Scientist: One glutamate stands out on this target, in a loop facing two heavy-chain arginines of an antibody Fv. The target is an ANTAR domain-containing protein from Streptomyces: MESHPSIDQARGMLMTLGPCTADEAWEILVEVSQHSNTKLRAVAEELIATTEGEPLPTPVRVALGEALRRRRAATG

The starting Fv is: VH: QVQLQESGGGLVQPRGSLKLSCAASGFTFSDYAMNWVRQAPGKGLEWVARIRSKKRNYATYYADSVRDRFTISRDDSQSMLYLQMNNLKTEDTGIYYCVRGNKKGAFDYWGQGTTLTVSS VL: DIQLTQSPSSLAVSAGEKVTMNCKSSQNLNLLPNFPLNLAWYRQKPGQSPKLLIYWASNRESGVPDRFTGSGSGTDFTLTISSVQAEDLAVYYCKQSLTWYTFGGGTKLEIK

Colleague: That is Glu54, numbering sequentially along each chain. Antibody residues will carry their chain's name, and all others are the target's. The structures and outcomes here come from a structural model, so they are plausible but untested predictions.

Scientist: Take heavy-chain p.Arg56Lys + light-chain p.Leu32Phe. The arginine touches Ala49 and pairs with Glu52; the leucine touches Leu17 and Leu68. Is this variant predicted to bind more tightly than the start?

Colleague: No, predicted binding is weaker. Lysine keeps the salt bridge but loses Ala49, while phenylalanine adds Leu14 and Leu64. Extra contacts need not mean a better fit, though either substitution could be responsible.

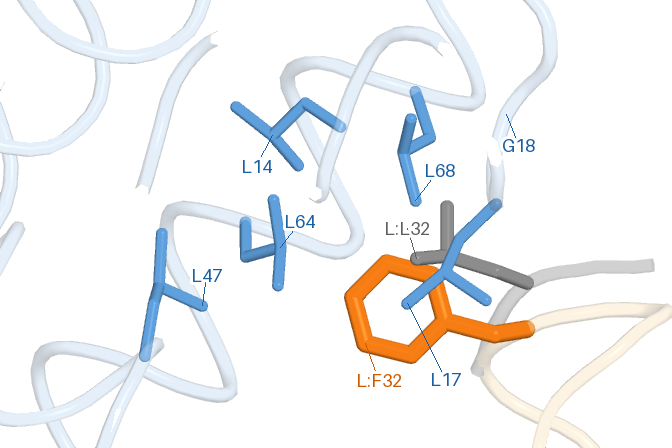
Light-chain p.Leu32Phe near Leu14, Leu17, Leu64 and Leu68, with old side chains gray, new ones orange and target residues blue. Dashes in these pictures mark polar contacts in a single prediction; the text counts only contacts that most of the models share.

Scientist: Imagine instead heavy-chain p.Arg52Trp + p.Arg56Gly + light-chain p.Pro33Phe. The first arginine pairs with Glu46 and Glu54, the second with Glu52, and the proline touches Gly18. How would computed affinity compare?

Colleague: Predicted affinity is far lower, with no reliable placement of the antibody. Removing two positive charges facing glutamates is a plausible cause.

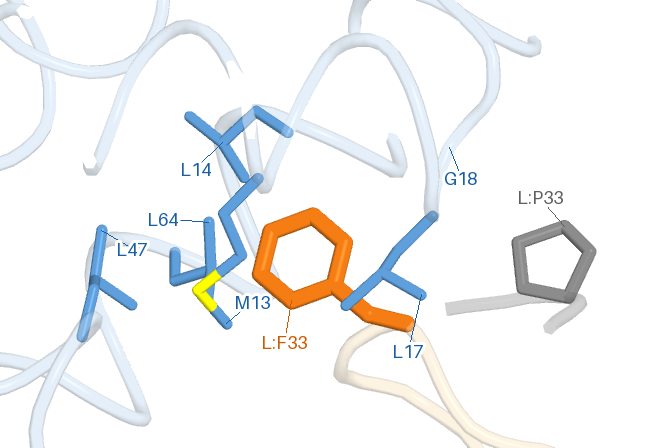
Light-chain p.Pro33Phe near Leu17 and Gly18, overlaid on the earlier pose.

Scientist: Light-chain Trp100, in CDR-L3, lies against Pro55 and Pro57. Is the p.Trp100Val variant expected to bind more tightly?

Colleague: Yes, its modelled binding is tighter, and it becomes the best design so far. Valine only grazes Pro55, Leu56 and Thr58, and heavy-chain Arg56 trades Glu52 for the Glu45 backbone. Those contacts don't explain the gain; perhaps the bulky ring hinders the loop's fit.

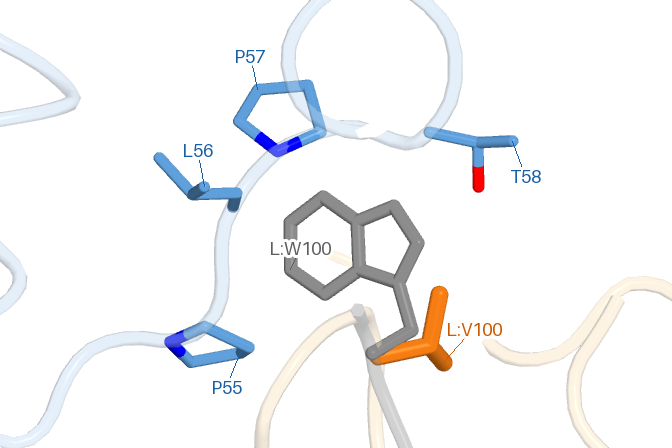
Light-chain p.Trp100Val beside Pro55, Leu56, Pro57 and Thr58.

Scientist: In CDR-L1, the proline touches Gly18, and light-chain Phe35 touches Met13, Leu17 and Thr50. Is the target predicted to be bound less tightly after light-chain p.Pro33Lys + p.Phe35Met?

Colleague: No, more tightly by prediction, so both carry forward. Lysine makes backbone hydrogen bonds with Leu17 and Gly18 and touches Pro19, while methionine rests on Thr50. Heavy-chain Arg56 regains Glu52. Proline lacks a backbone NH, so replacing it may help the loop bond to this helix end.

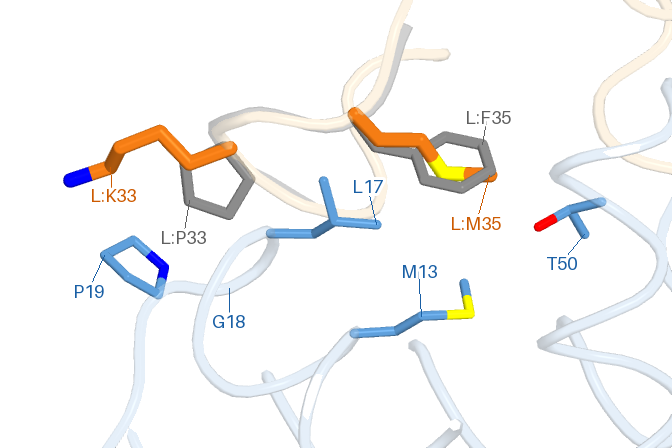
Light-chain p.Pro33Lys + p.Phe35Met with Met13, Leu17, Gly18, Pro19 and Thr50.

Scientist: Consider light-chain p.Thr99Ser + p.Tyr101Thr. The threonine hydrogen-bonds to Thr58 and the Leu56 backbone and touches Arg61; the tyrosine touches Pro55. Is modelled binding tighter than for the best design so far?

Colleague: Yes, predicted binding is tighter, and both stay. Serine keeps the Leu56 bond and gains one to Arg61, while the new threonine hardly reaches Pro55. Heavy-chain Arg52 now bonds to the Pro55 backbone, and heavy-chain Tyr61 to Glu46. Smaller side chains may let both chains settle better.

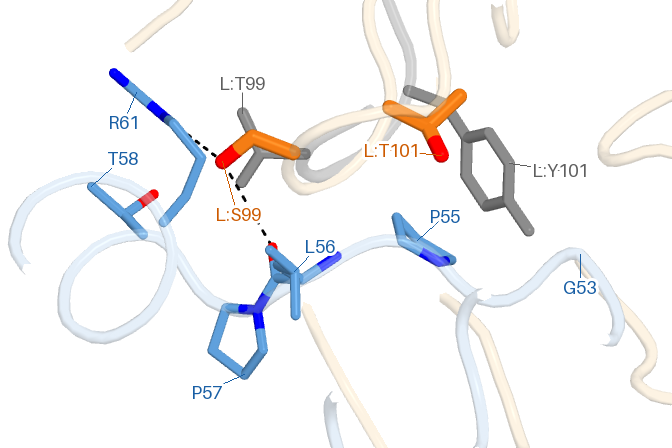
Light-chain p.Thr99Ser + p.Tyr101Thr near Pro55, Leu56, Thr58 and Arg61.

Scientist: Suppose we add heavy-chain p.Arg50Thr + light-chain p.Ser99Asp. That arginine pairs with Glu54 and touches Pro55; the serine bonds to Leu56 and Arg61. What happens to computed affinity?

Colleague: It is predicted to fall sharply. Aspartate forms a salt bridge with Arg61 but loses the Leu56 bond, and threonine makes no lasting contact. The new charge pair apparently cannot repay those losses.

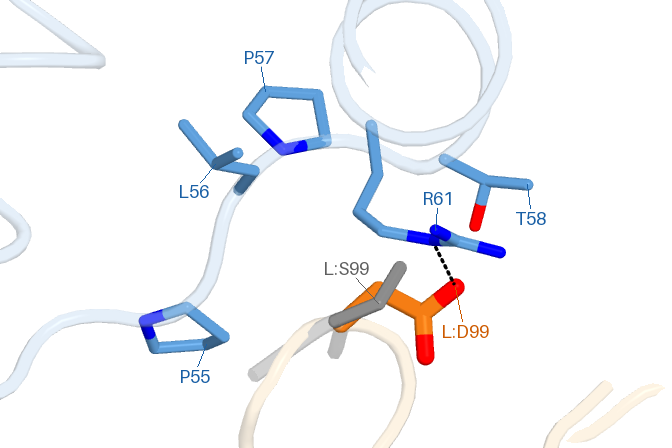
Light-chain p.Ser99Asp near Leu56, Thr58 and Arg61.

Scientist: Heavy-chain Arg52 holds Glu46, Glu54 and the Pro55 backbone. Heavy-chain Lys103, in CDR-H3, touches Glu52 and bonds to Gly53 through its backbone. Is p.Arg52Gly + p.Lys103Gln predicted to bind more tightly?

Colleague: No, less tightly in the model. Glutamine preserves the lysine's contacts, but glycine scarcely reaches Glu54, and heavy-chain Arg56 shifts from Glu52 to Glu46. The missing arginine salt bridges are the likelier cost.

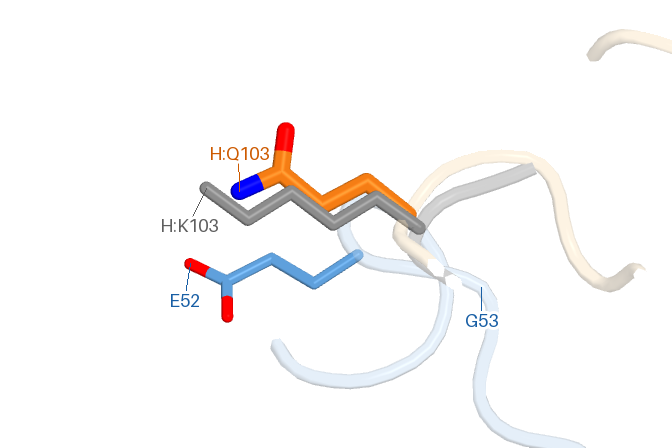
Heavy-chain p.Lys103Gln beside Glu52 and Gly53.

Scientist: Light-chain Asn34 bonds to the backbones of Thr16 and Leu17, and the serine still holds Leu56 and Arg61. Is binding expected to weaken after light-chain p.Asn34Trp + p.Ser99Glu?

Colleague: Yes, greatly, according to the prediction. Tryptophan reaches Met13, Leu17, Thr50 and Thr51, and glutamate reaches Pro55, Pro57 and Thr58. But the antibody shifts, breaking the salt bridges from heavy-chain Arg50 to Glu54 and heavy-chain Arg52 to Glu46. The larger side chains may not fit the original arrangement.

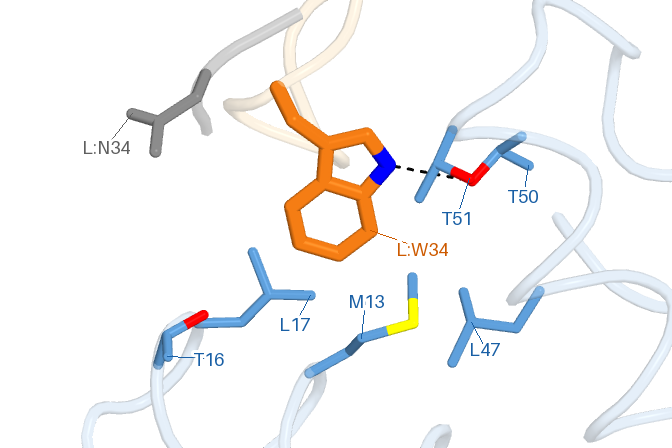
Light-chain p.Asn34Trp near Met13, Leu17, Thr50 and Thr51, with the old binder overlaid on the new pose.

Scientist: Take heavy-chain p.Lys103Thr + light-chain p.Leu32Val + p.Lys33Tyr. The heavy-chain lysine contacts Glu52 and Gly53, the leucine Leu17, and the light-chain lysine Leu17, Gly18, Pro19 and the like-charged Arg72. Is predicted binding tighter?

Colleague: No, it is expected to be much weaker, and the model finds no convincing pose. Shortening the leucine might loosen the hydrophobic packing, but the three effects cannot be separated.

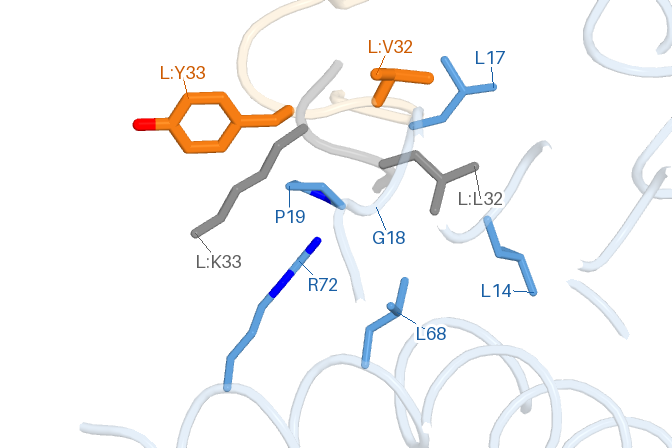
Light-chain p.Leu32Val + p.Lys33Tyr near Leu17, Gly18, Pro19 and Arg72, overlaid on the earlier pose.

Scientist: Imagine light-chain p.Asn34Phe + p.Ser97Gly. The asparagine bonds to Thr16 and Leu17, while this serine just brushes Glu54 and Pro55. How would predicted affinity compare?

Colleague: Far lower, as modelled, with the docking left uncertain. Like tryptophan, phenylalanine cannot reproduce the small amide's bond to the Thr16 backbone. That may matter, although glycine could also loosen CDR-L3.

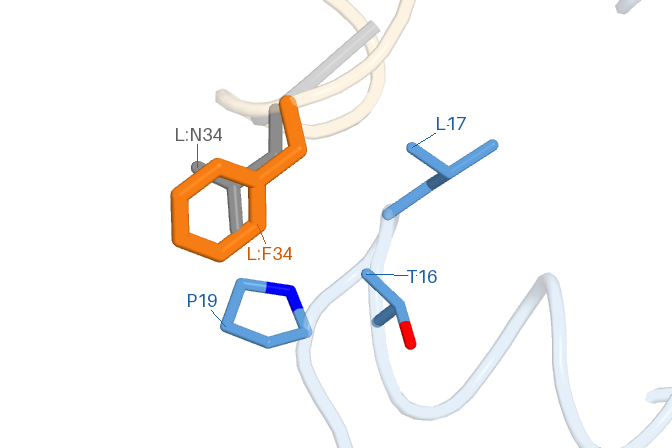
Light-chain p.Asn34Phe near Thr16, Leu17 and Pro19, overlaid on the earlier pose.

Scientist: Is heavy-chain p.Arg56Tyr + p.Gly101Ala + light-chain p.Leu37Pro expected to bind more tightly? The arginine contacts Ala49 and Glu52; the other two have no steady hold on the target.

Colleague: Yes, more tightly by prediction, making this the best design so far. Tyrosine lies against Ala49 and Glu54 and hydrogen-bonds to Glu52. Light-chain Leu31 moves onto Thr50 and Leu56, and light-chain Leu32 gains Met13. Alanine and proline still make no steady contact but may stiffen their loops, so tyrosine cannot take sole credit.

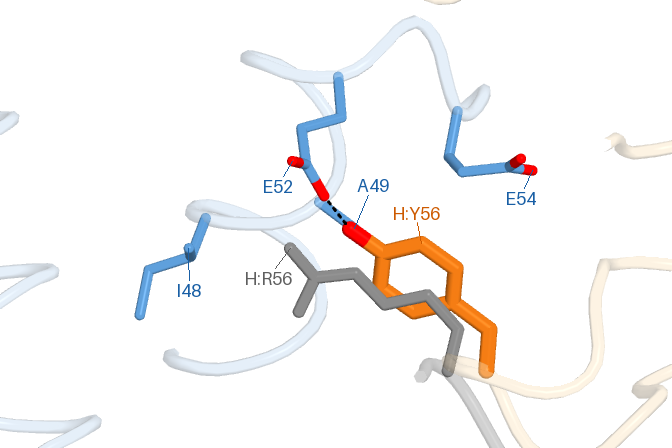
Heavy-chain p.Arg56Tyr with Ala49, Glu52 and Glu54.

Scientist: Light-chain Leu32 now nestles among Met13, Leu14, Leu17, Gly18 and Leu68. Is the target expected to be bound less tightly after p.Leu32Thr alone?

Colleague: Yes, predicted binding is far weaker. Threonine retains only Leu17, and light-chain Lys33 loses its backbone bond to that residue. A short, polar side chain probably leaves this hydrophobic patch poorly covered and its neighbor unsupported.

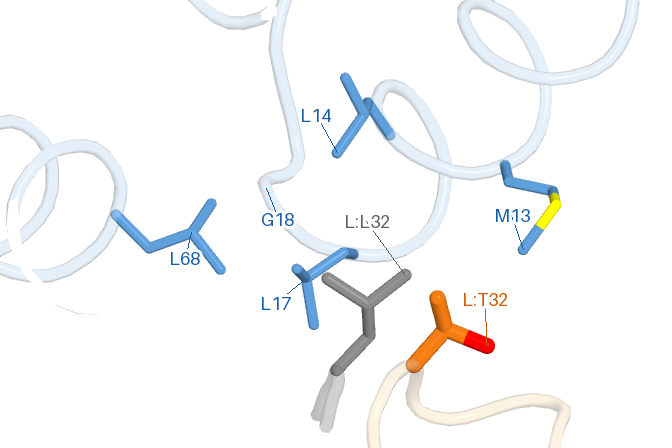
Light-chain p.Leu32Thr among Met13, Leu14, Leu17, Gly18 and Leu68.

Scientist: Consider heavy-chain p.Tyr56Phe + p.Gly105Glu + light-chain p.Leu32Arg. The tyrosine bonds to Glu52, the glycine skims Gly53, and the leucine covers that patch. Is computed binding tighter?

Colleague: No, much weaker in the model, with no trustworthy pose. Each could hurt: phenylalanine lacks the hydroxyl, glutamate brings negative charge toward an acidic loop, and arginine puts charge on a hydrophobic surface.

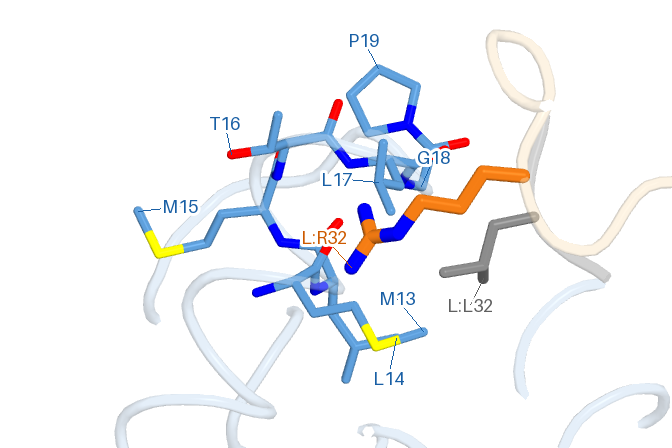
Light-chain p.Leu32Arg near Met13, Leu14, Leu17 and Gly18, overlaid on the earlier pose.

Scientist: Picture light-chain p.Leu31Tyr + p.Lys33Glu + p.Ser99Ala. The leucine touches Thr50, Leu56 and Leu64; the lysine Leu17, Gly18 and Pro19; and the serine bonds to Leu56, Thr58 and Arg61. How would modelled affinity compare?

Colleague: Computed affinity is far lower, and the placement is unresolved. Alanine cannot make serine's side-chain hydrogen bonds, and tyrosine may crowd the leucine's space, but neither explanation is tested alone.

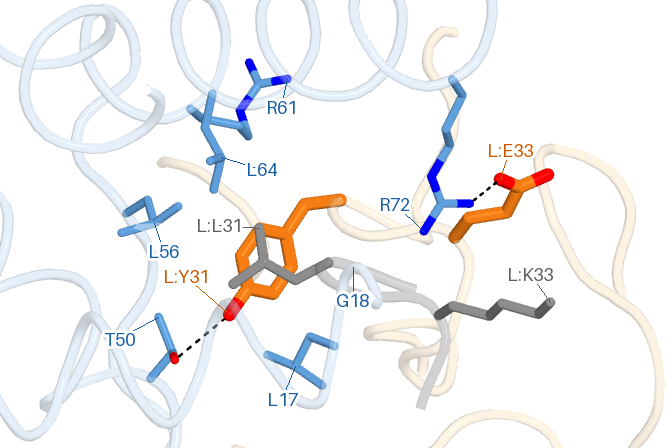
Light-chain p.Leu31Tyr + p.Lys33Glu near Leu17, Gly18, Thr50, Leu56 and Leu64.

Scientist: Is heavy-chain p.Arg52Asn + light-chain p.Gln27Trp + p.Ser99Met predicted to bind more tightly? The arginine holds Glu46, Glu54 and Pro55, the glutamine grazes Arg61, and the serine has those same hydrogen bonds.

Colleague: No, far less tightly by prediction, and no dependable complex emerges. Asparagine lacks arginine's charge and reach, and methionine lacks the hydroxyl, so two polar anchors probably go together.

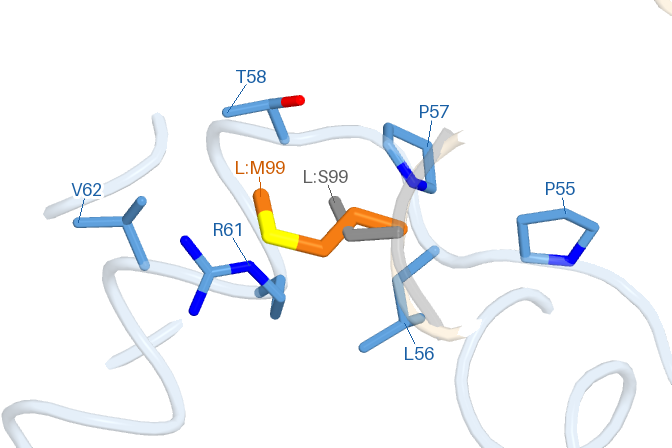
Light-chain p.Ser99Met near Leu56, Thr58 and Arg61, overlaid on the earlier pose.

Scientist: The heavy-chain arginine at position 50 contacts Glu54 and Pro55, and the CDR-H2 tyrosine Ala49, Glu52 and Glu54. Will computed binding weaken after heavy-chain p.Arg50Thr + p.Tyr56Lys?

Colleague: Yes, the predicted loss is large. Lysine pairs with Glu46, but threonine again has no stable contact, and heavy-chain Lys55 loses Glu52. Positive charge apparently needs precise placement on this acidic surface.

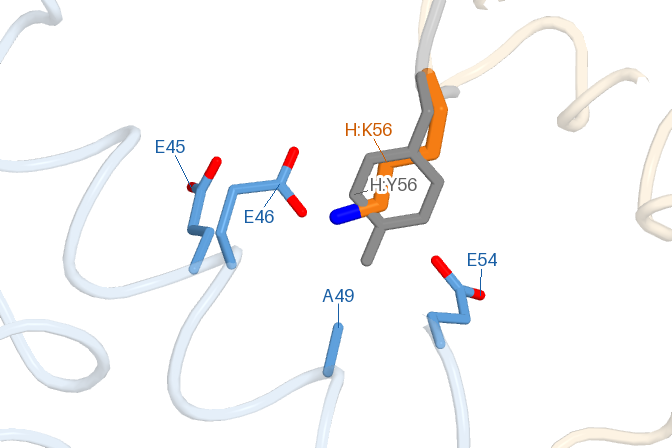
Heavy-chain p.Tyr56Lys near Glu46, Ala49 and Glu54, with the old binder overlaid on the new pose.

Scientist: Which design is best overall?

Colleague: The one carrying heavy-chain p.Arg56Tyr + p.Gly101Ala and light-chain p.Pro33Lys + p.Phe35Met + p.Leu37Pro + p.Thr99Ser + p.Trp100Val + p.Tyr101Thr. It is predicted to bind far better than the start, with a confidently modelled interface. Its sequence is: VH: QVQLQESGGGLVQPRGSLKLSCAASGFTFSDYAMNWVRQAPGKGLEWVARIRSKKYNYATYYADSVRDRFTISRDDSQSMLYLQMNNLKTEDTGIYYCVRANKKGAFDYWGQGTTLTVSS VL: DIQLTQSPSSLAVSAGEKVTMNCKSSQNLNLLKNMPPNLAWYRQKPGQSPKLLIYWASNRESGVPDRFTGSGSGTDFTLTISSVQAEDLAVYYCKQSLSVTTFGGGTKLEIK

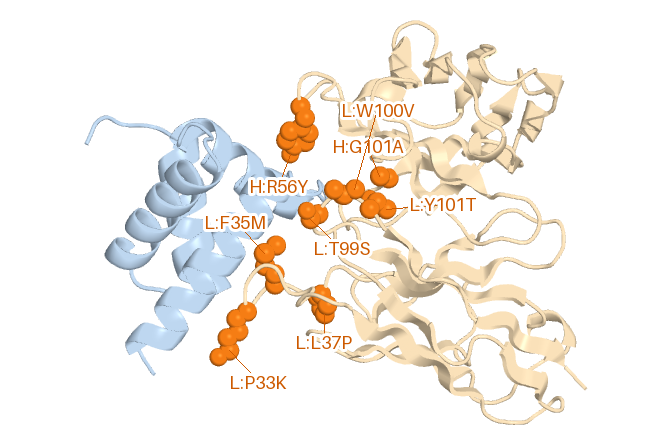
The final complex, with the target pale blue, the binder pale orange and side chains differing from the start as orange spheres.

Scientist: So what does this target want from a binder?

Colleague: At the acidic patch of Glu46, Glu52 and Glu54, the predictions favor heavy-chain Arg50, Arg52, Lys55 and Lys103, with heavy-chain Tyr56 supplying packing and a hydroxyl. On the hydrophobic helix surface, they favor light-chain Leu31, Leu32 and Met35, while light-chain Lys33 and Asn34 bond to the backbone around Leu17. Near Leu56 and Arg61, they favor the backbone bond from light-chain Leu98, a small hydroxyl at light-chain 99 and compact residues at light-chain 100 and 101.

They argue against removing heavy-chain Arg50 or Arg52, putting a short or polar residue at light-chain 32, an aromatic at light-chain 34, or an acid at light-chain 99. Only the light-chain substitutions p.Trp100Val and p.Leu32Thr appear alone, so the other preferences are inferred from combinations and contacts.